# Shaping a minibinder for a DOMON-like domain

The surface covered by the binder is a stretch of β-strands and neighbouring loops on a DOMON-like domain-containing protein from Stakelama. It mixes small and hydrophobic side chains with charged ones.

Target sequence: MQLALSCHPDTPQSALSGITVTISPRRGACLSLSFRARGEVDAICWPGTEPRGEGPWTRADELWRHSCFEAFIARADAPGYREINLAMSDKWAGYRFSGYRADTARADDVALLAGKWRRLPERAELHALIELPPEYRRSDLMVGLSAVIEAKDGAKSYWALRHPAGSPDFHHADCFAARIAAPEAA

Starting binder, a helical design of 69 residues: MVTEEEIEKELKEKEKERKRLSEKLKKGNISDEELKELKKVLPDIIFEIDPDSPEDQELFDIFIEILKR

This is the structural model for those sequences.
Amino acid sequence: MQLALSCHPDTPQSALSGITVTISPRRGACLSLSFRARGEVDAICWPGTEPRGEGPWTRADELWRHSCFEAFIARADAPGYREINLAMSDKWAGYRFSGYRADTARADDVALLAGKWRRLPERAELHALIELPPEYRRSDLMVGLSAVIEAKDGAKSYWALRHPAGSPDFHHADCFAARIAAPEAA
Amino acid sequence: MVTEEEIEKELKEKEKERKRLSEKLKKGNISDEELKELKKVLPDIIFEIDPDSPEDQELFDIFIEILKR
């Protein structure tokens, strides 16, 4: 399925015409995502200088301080969620929460199995294959997709599938606007 | 500087090697050395697979299992 992110109305920007995310058919506890930002790509501060990257990927914290893409994954039938952050610097992060911003910790039960990204004059693309905890295999998933975009003029814009009322807040349940059905039994 | 013809030739060569390795992998006829080389190129391959193709979905599952090793 292909989904569009909305720029939060309190964080206007003019560099990008849009951000879309493709979710490939789900395979067990694996989720494949493709983020595509279109527009004036050179007007964005990206966390690295290379025009492309294919790894090796390493974990880093605080990727949201600069331009990054994010996925939030919850089971529809259980509390808690995982947050995955992906940056165009071959850096990623995984966190687990027991509820809204609660009991934050590194998630040792998620992995970035593969990733690559590239920047073109009018398009930036990031692809990720994420392994989720084994218990996610059998549940419908509620997914939030988002991006933090830092422009070279210093403006930050916050993009999500859906925004709650008030300030940008990607952890809010309203943001988990995509439902991914559990795979059929093998 | 590469030309469009060189890019197209490289893509066709990569597609041939991808198909050759996938057929060997499906048949279980791949050496340890070939498996190691496949792991190096899997990030380039796995995002090119058609998720709506039944053949490609089976190959996708195989590639996931390799990446987990």

Every effect described here rests on a computed assessment of a predicted complex, so neither structures nor outcomes are measured. Each candidate makes replacements in the incumbent, the best binder so far, and is compared with it.

## Candidate 1

In p.Ile46Val + p.Phe47Gln, both replacements fall in binder helix 2. Ile46 grazes target Ala114 and Leu129, while Phe47 lies across target Ala114, Gly115, Lys116, His127, Ala128 and Leu129.

The candidate underperforms in silico, with no reliable placement on the target. Glutamine probably covers this strand surface less well than a flat ring, though the smaller valine may contribute.

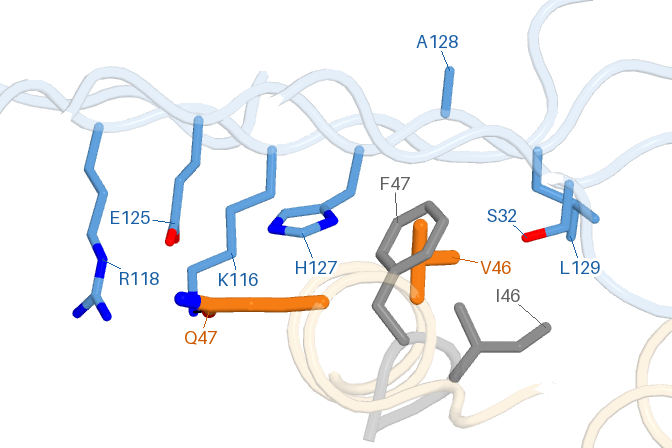
Binder p.Phe47Gln and p.Ile46Val near target Lys116, His127 and Leu129, with old side chains gray, new ones orange and target residues blue. Here and below, any dashes link polar atoms that lie close in one sampled model; the text follows the consensus of the predictions, so the two can differ.

## Candidate 2

The pair p.Pro43Glu + p.Glu48Ala also alters helix 2. Pro43 brushes target Ala114 and Lys116, and Glu48 forms a salt bridge with that lysine.

Performance in silico is about level, so the incumbent stays. Glu43 remains peripheral, Ala48 has no lasting contact, and Phe47 shifts its footprint. Binder Asp44 now pairs with target Lys116, perhaps compensating for the lost bridge.

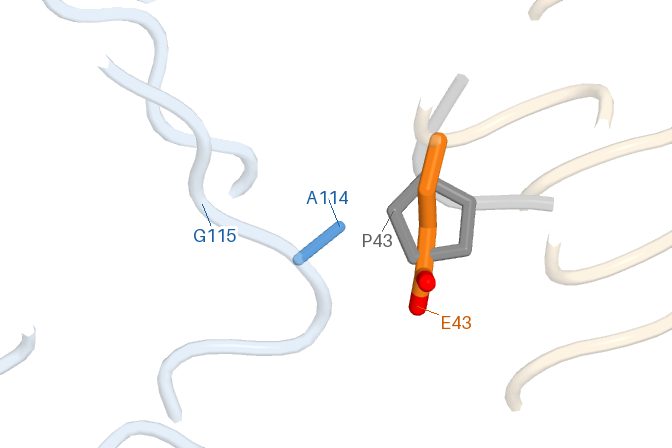
Binder p.Pro43Glu beside target Ala114 and Gly115.

## Candidate 3

With p.Phe47His + p.Glu48Asp, the ring over the target strands becomes smaller and more polar, and the acid paired with target Lys116 becomes shorter.

A weaker binder is expected, and its position is uncertain. Since the previous candidate tolerates losing Glu48, histidine is the likelier cause.

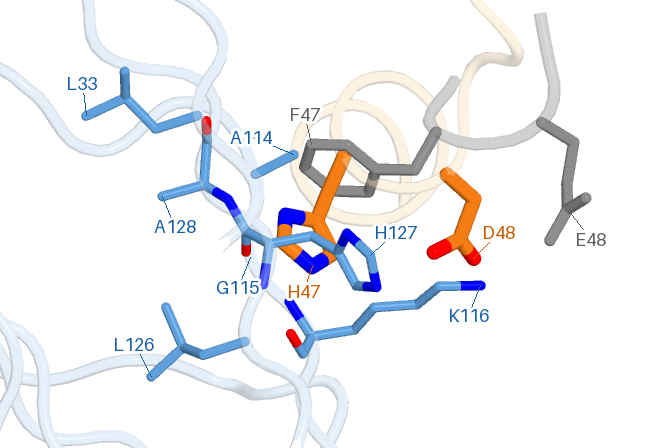
Binder p.Phe47His and p.Glu48Asp, overlaid on the earlier pose near target Ala114, Lys116 and His127.

## Candidate 4

Next comes p.Ile46Arg + p.Asp52Tyr. Ile46 sits at the edge of target Ala114 and Leu129, and Asp52, in a binder loop, only skims target Pro25.

This variant underperforms in silico and has no dependable pose. A long, charged arginine may suit those nonpolar neighbours poorly, but its effect cannot be separated from the tyrosine's.

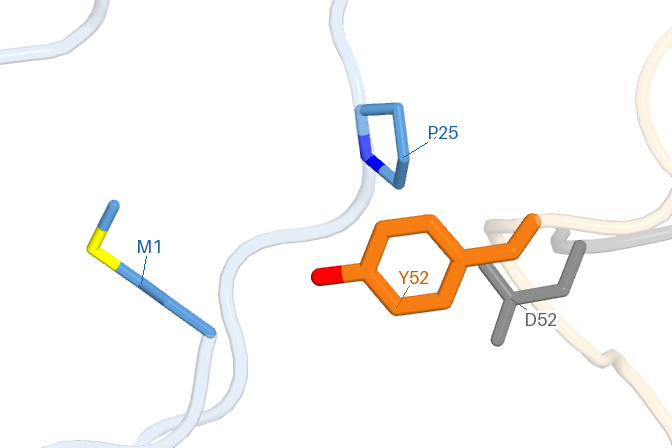
Binder p.Asp52Tyr near target Met1 and Pro25.

## Candidate 5

In p.Ile46Gln + p.Asp61Asn, a polar side chain takes the place beside target Leu129, and helix 3 loses the charge that pairs with target Arg27.

The expectation is a weaker binder, again without a trustworthy arrangement. Losing either the hydrophobic side chain or the salt bridge could account for it.

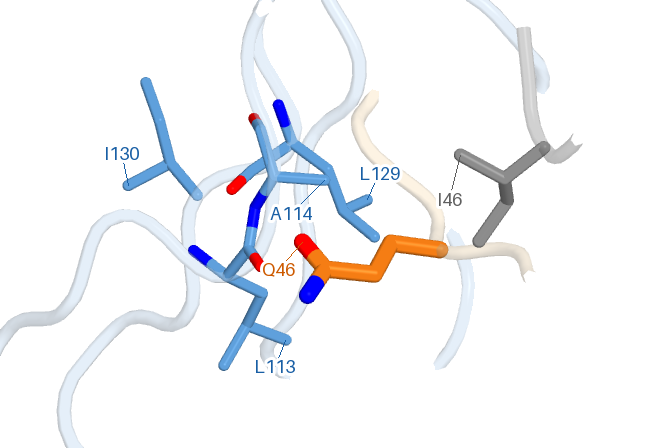
Binder p.Ile46Gln, overlaid on the earlier pose near target Leu113, Ala114 and Leu129.

## Candidate 6

The replacements are p.Ile7Val + p.Asp44Lys. Ile7, in helix 1, has no regular target partner; Asp44, in helix 2, lies near the like charge of target Glu54.

The candidate outperforms in silico and becomes the incumbent. Val7 rests against target Arg118 and Leu120, and Lys44 against Glu54. The binder's N-terminus also engages: Met1 meets target Arg119 and Leu120, and Val2 forms a backbone hydrogen bond with Arg119. Relieved repulsion and a broader interface plausibly outweigh lost packing on target Pro25 and Cys30, though neither replacement is tested alone.

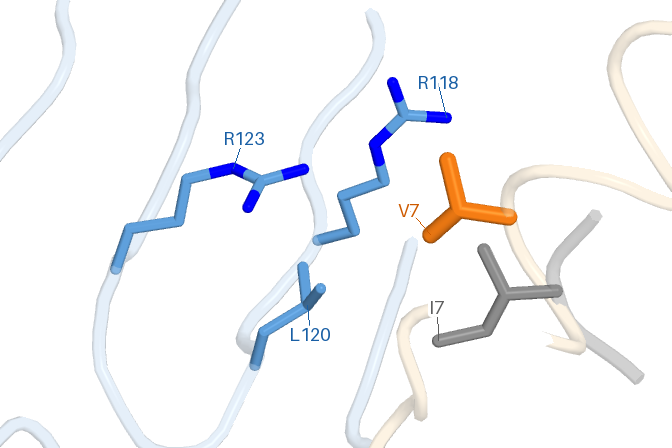
Binder p.Ile7Val near target Arg118, Leu120 and Arg123, with the old binder overlaid on the new pose.

## Candidate 7

Two acids change in p.Glu10Gln + p.Glu48Asp. Glu10, in helix 1, bridges to target Arg52, Lys116 and Arg118 but also lies near Glu54; Glu48 pairs with target Lys116.

Expected binding is essentially unchanged, and the incumbent is kept. Neither new residue holds a contact, and some N-terminal packing disappears. A new hydrogen bond from Lys44 to the target backbone at Lys116, and packing of Leu67 on target Leu113, may offset this.

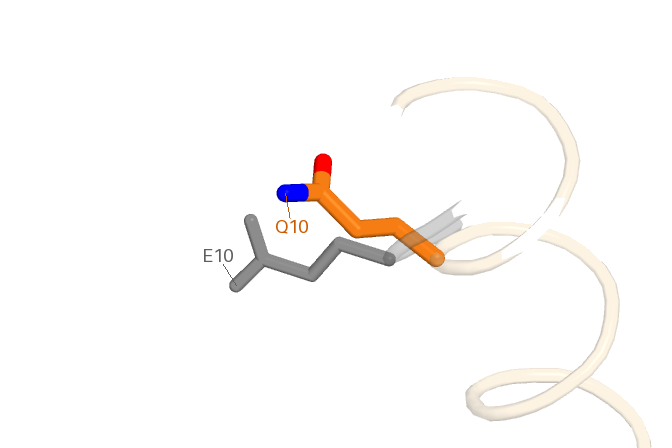
Binder p.Glu10Gln, with the old binder overlaid on the new pose and no target residue close enough to draw.

## Candidate 8

The combination p.Glu10Phe + p.Phe47His removes the acid facing the target's basic cluster and alters the ring lying over target Ala114 and His127.

It underperforms in silico. The binder docks differently, with Phe10 making no stable contact and His47 hydrogen-bonding to target Ser32 and the Arg27 backbone. Histidine may favor polar partners over the surface that phenylalanine covers.

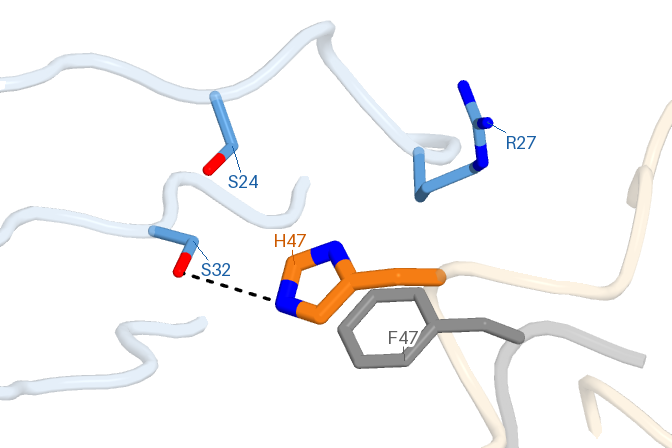
Binder p.Phe47His near target Ser24, Arg27 and Ser32, with the old binder overlaid on the new pose.

## Candidate 9

In p.Phe47Tyr + p.Lys68Met, the ring on the target strands gains a hydroxyl. Lys68, in helix 3, lies against target Leu113 and forms a salt bridge with Glu131.

A much weaker binder is expected, and no convincing pose emerges. The hydroxyl may be hard to bury, and methionine cannot pair with a carboxylate; either could matter.

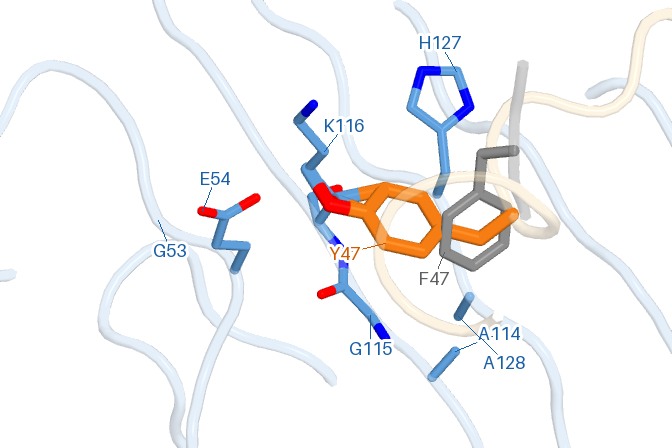
Binder p.Phe47Tyr near target Glu54, Lys116 and His127.

## Candidate 10

The pair p.Glu4His + p.Lys68Gln changes both ends of the binder. Glu4 touches target Leu120 and bridges to Arg123, while Lys68 bridges to target Glu131.

The candidate roughly matches the incumbent in silico and is not adopted. His4 loses its partners and the N-terminus loosens, but Gln68 hydrogen-bonds to target Glu131. Neither salt bridge appears essential.

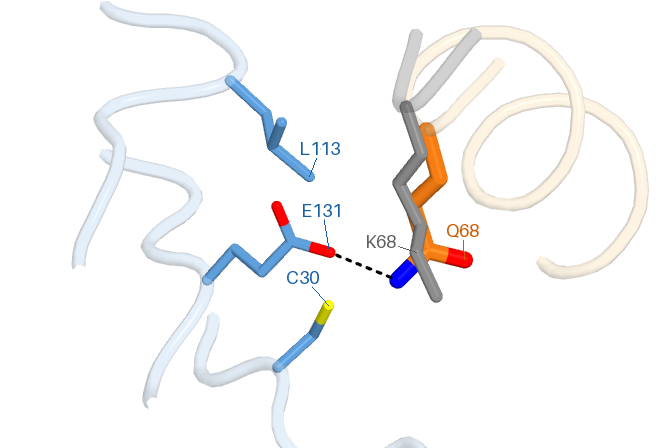
Binder p.Lys68Gln near target Cys30, Leu113 and Glu131.

## Candidate 11

Two acids enter with p.Lys14Glu + p.Phe47Asp. Lys14, in helix 1, pairs with target Glu54 while lying near Lys116, and Phe47 covers the strand patch.

This design underperforms by a wide margin in silico and cannot be placed reliably. Burying a short carboxylate instead of a ring is probably costly, and Glu14 may also repel target Glu54.

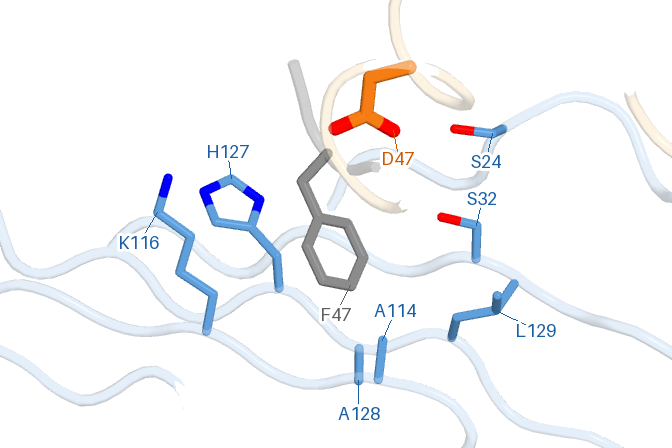
Binder p.Phe47Asp, overlaid on the earlier pose near target Ala114, His127 and Leu129.

## Candidate 12

In p.Glu10Ala + p.Lys44Tyr, the old glutamate reaches target Arg52, Lys116 and Arg118, and the old lysine rests on target Glu54.

The result is expected to be a weaker binder. Tyr44 packs against and hydrogen-bonds to target Glu54, but Ala10 has no partner and N-terminal packing recedes. Candidate 7 tolerates similar losses, so the missing positive charge at 44 may be the difference.

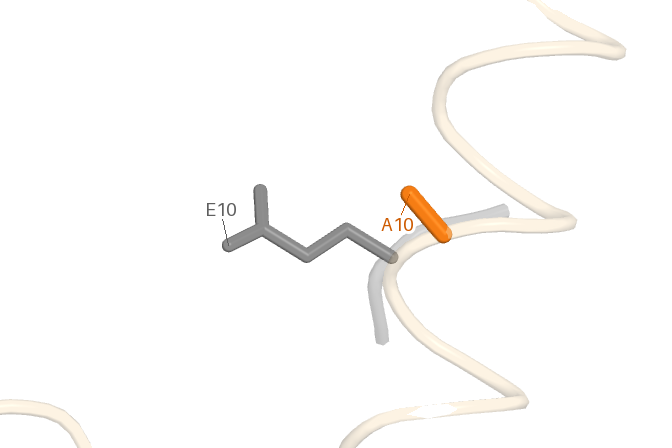
Binder p.Glu10Ala, with the old binder overlaid on the new pose and no target residue within drawing range.

## Candidate 13

Two isomer swaps make up p.Leu42Ile + p.Ile64Leu. Leu42, in helix 2, has no persistent target contact; Ile64, in helix 3, packs against target Arg27 and Leu129.

The candidate outperforms in silico, and both replacements carry forward. Leu64 keeps those partners and adds target Cys30, while Ile42 still has none. Leu67 now reaches target Leu113, and Lys44 hydrogen-bonds to the target backbone at Lys116. Leucine's branching may seat helix 3 better, although Ile42 could help indirectly.

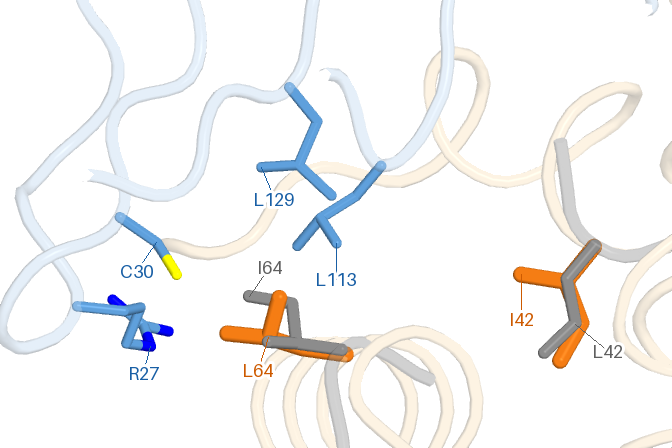
Binder p.Ile64Leu and p.Leu42Ile, with target Arg27, Cys30, Leu113 and Leu129.

## Candidate 14

With p.Glu4Tyr + p.Leu67Lys, the binder exchanges the acid beside target Leu120 and Arg123 and the helix 3 leucine resting on target Leu113.

Far weaker binding is expected, with no well-defined pose. Position 4 has already tolerated histidine, so suspicion falls on placing a charge against a hydrophobic partner at 67.

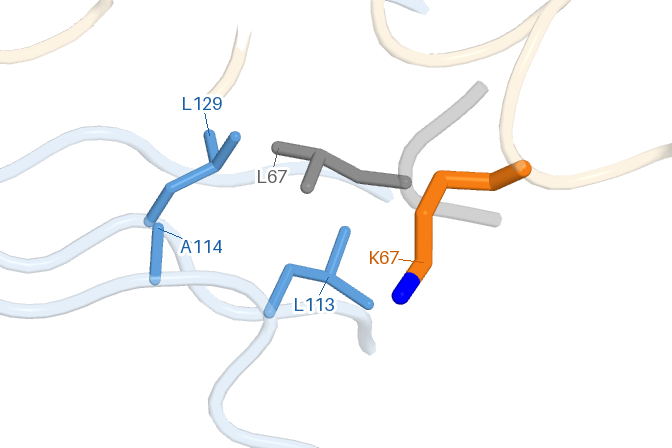
Binder p.Leu67Lys near target Leu113, Ala114 and Leu129.

## Candidate 15

In p.Glu23Lys + p.Gln57Ala, Glu23 is a helix 1 residue without a steady partner, and Gln57, in helix 3, just grazes target Arg27.

This pair is expected to give a stronger binder and joins the incumbent. Lys23 and Ala57 touch the target no more than their predecessors, so contacts do not explain the gain.

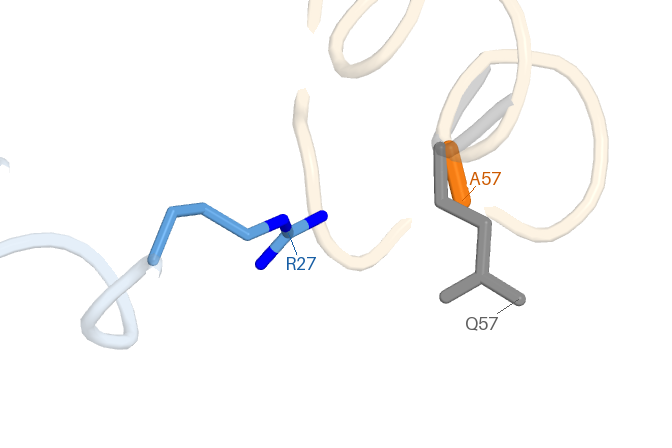
Binder p.Gln57Ala beside target Arg27.

## Candidate 16

The single replacement p.Lys14Asn concerns a lysine that, in the current incumbent, lies near target Lys116 and no longer bridges to Glu54.

It outperforms in silico and is carried forward. Asn14 touches target Lys116 only lightly, so the benefit probably comes from removing repulsion between like charges.

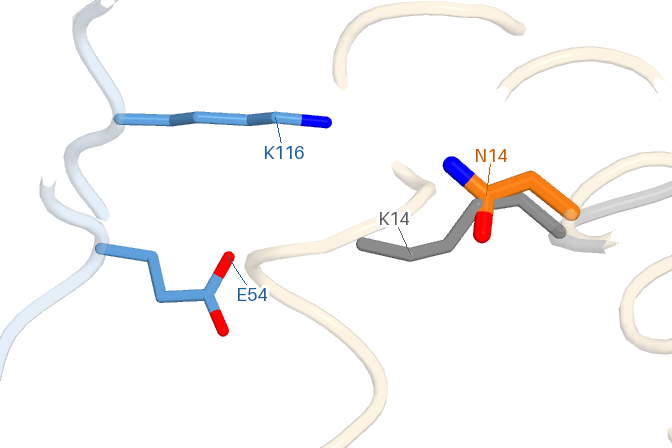
Binder p.Lys14Asn near target Glu54 and Lys116.

## Candidate 17

In p.Glu4Gln + p.Leu67Trp, the acid bridging to target Arg123 becomes neutral, and the side chain on target Leu113 grows.

The candidate underperforms heavily in silico. Gln4 still touches target Leu120 and hydrogen-bonds to Arg123, and Trp67 still meets target Leu113. However, Leu64 loses target Leu129 and Lys68 loses Glu131, suggesting that the bulky ring displaces helix 3.

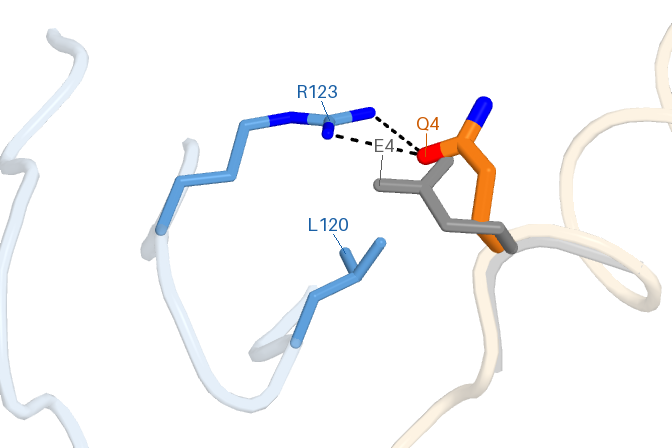
Binder p.Glu4Gln beside target Leu120 and Arg123.

## Candidate 18

The pair p.Phe47Thr + p.Lys68His replaces the ring spanning the target strands and the lysine resting against target Glu131.

A weaker binder is expected. His68 packs against and hydrogen-bonds to target Glu131, but Thr47 reaches only Ala114 and His127, and Leu64 again loses target Leu129. Threonine is probably too small to cover the patch.

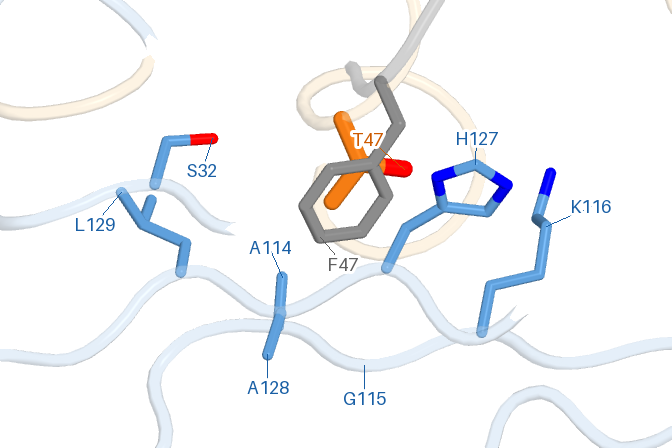
Binder p.Phe47Thr near target Ala114, Lys116, His127 and Leu129.

## What this target wants

The best design is candidate 16, which is expected to be a much stronger binder than the start and has a confidently predicted interface. It carries p.Ile7Val + p.Lys14Asn + p.Glu23Lys + p.Leu42Ile + p.Asp44Lys + p.Gln57Ala + p.Ile64Leu.

Final sequence: MVTEEEVEKELKENEKERKRLSKKLKKGNISDEELKELKKVIPKIIFEIDPDSPEDAELFDIFLEILKR

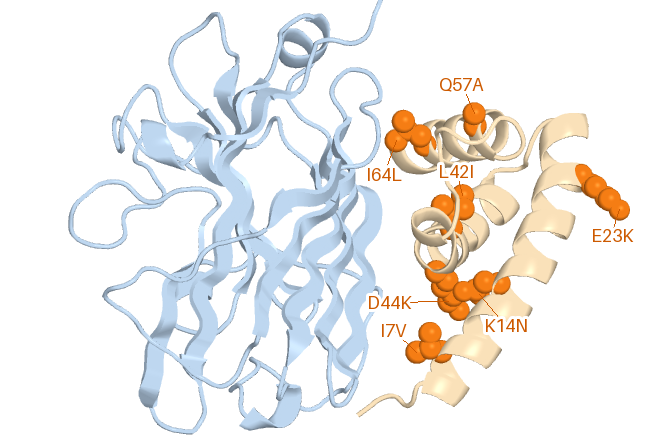
The final complex, with the target pale blue, the binder pale orange and side chains that differ from the start as orange spheres.

The predictions favor a hydrophobic center: Phe47 across the target strands around Ala114 and His127, Leu64 against target Arg27, Cys30 and Leu129, and Leu67 on target Leu113. The binder's N-terminus and Val7 extend the interface around target Leu120.

Around that center, they favor lysine at 44, which forms a salt bridge with target Glu54 in the final model, and neutral asparagine at 14 near target Lys116. Asp61 retains its pairing with target Arg27. The charges at binder positions 4, 10, 48 and 68 appear more negotiable.

The predictions discourage polar or small residues at 47, even tyrosine, as well as charge or extra bulk at 67 and departures from isoleucine at 46. Each of these cautions comes from paired replacements, so it remains an inference.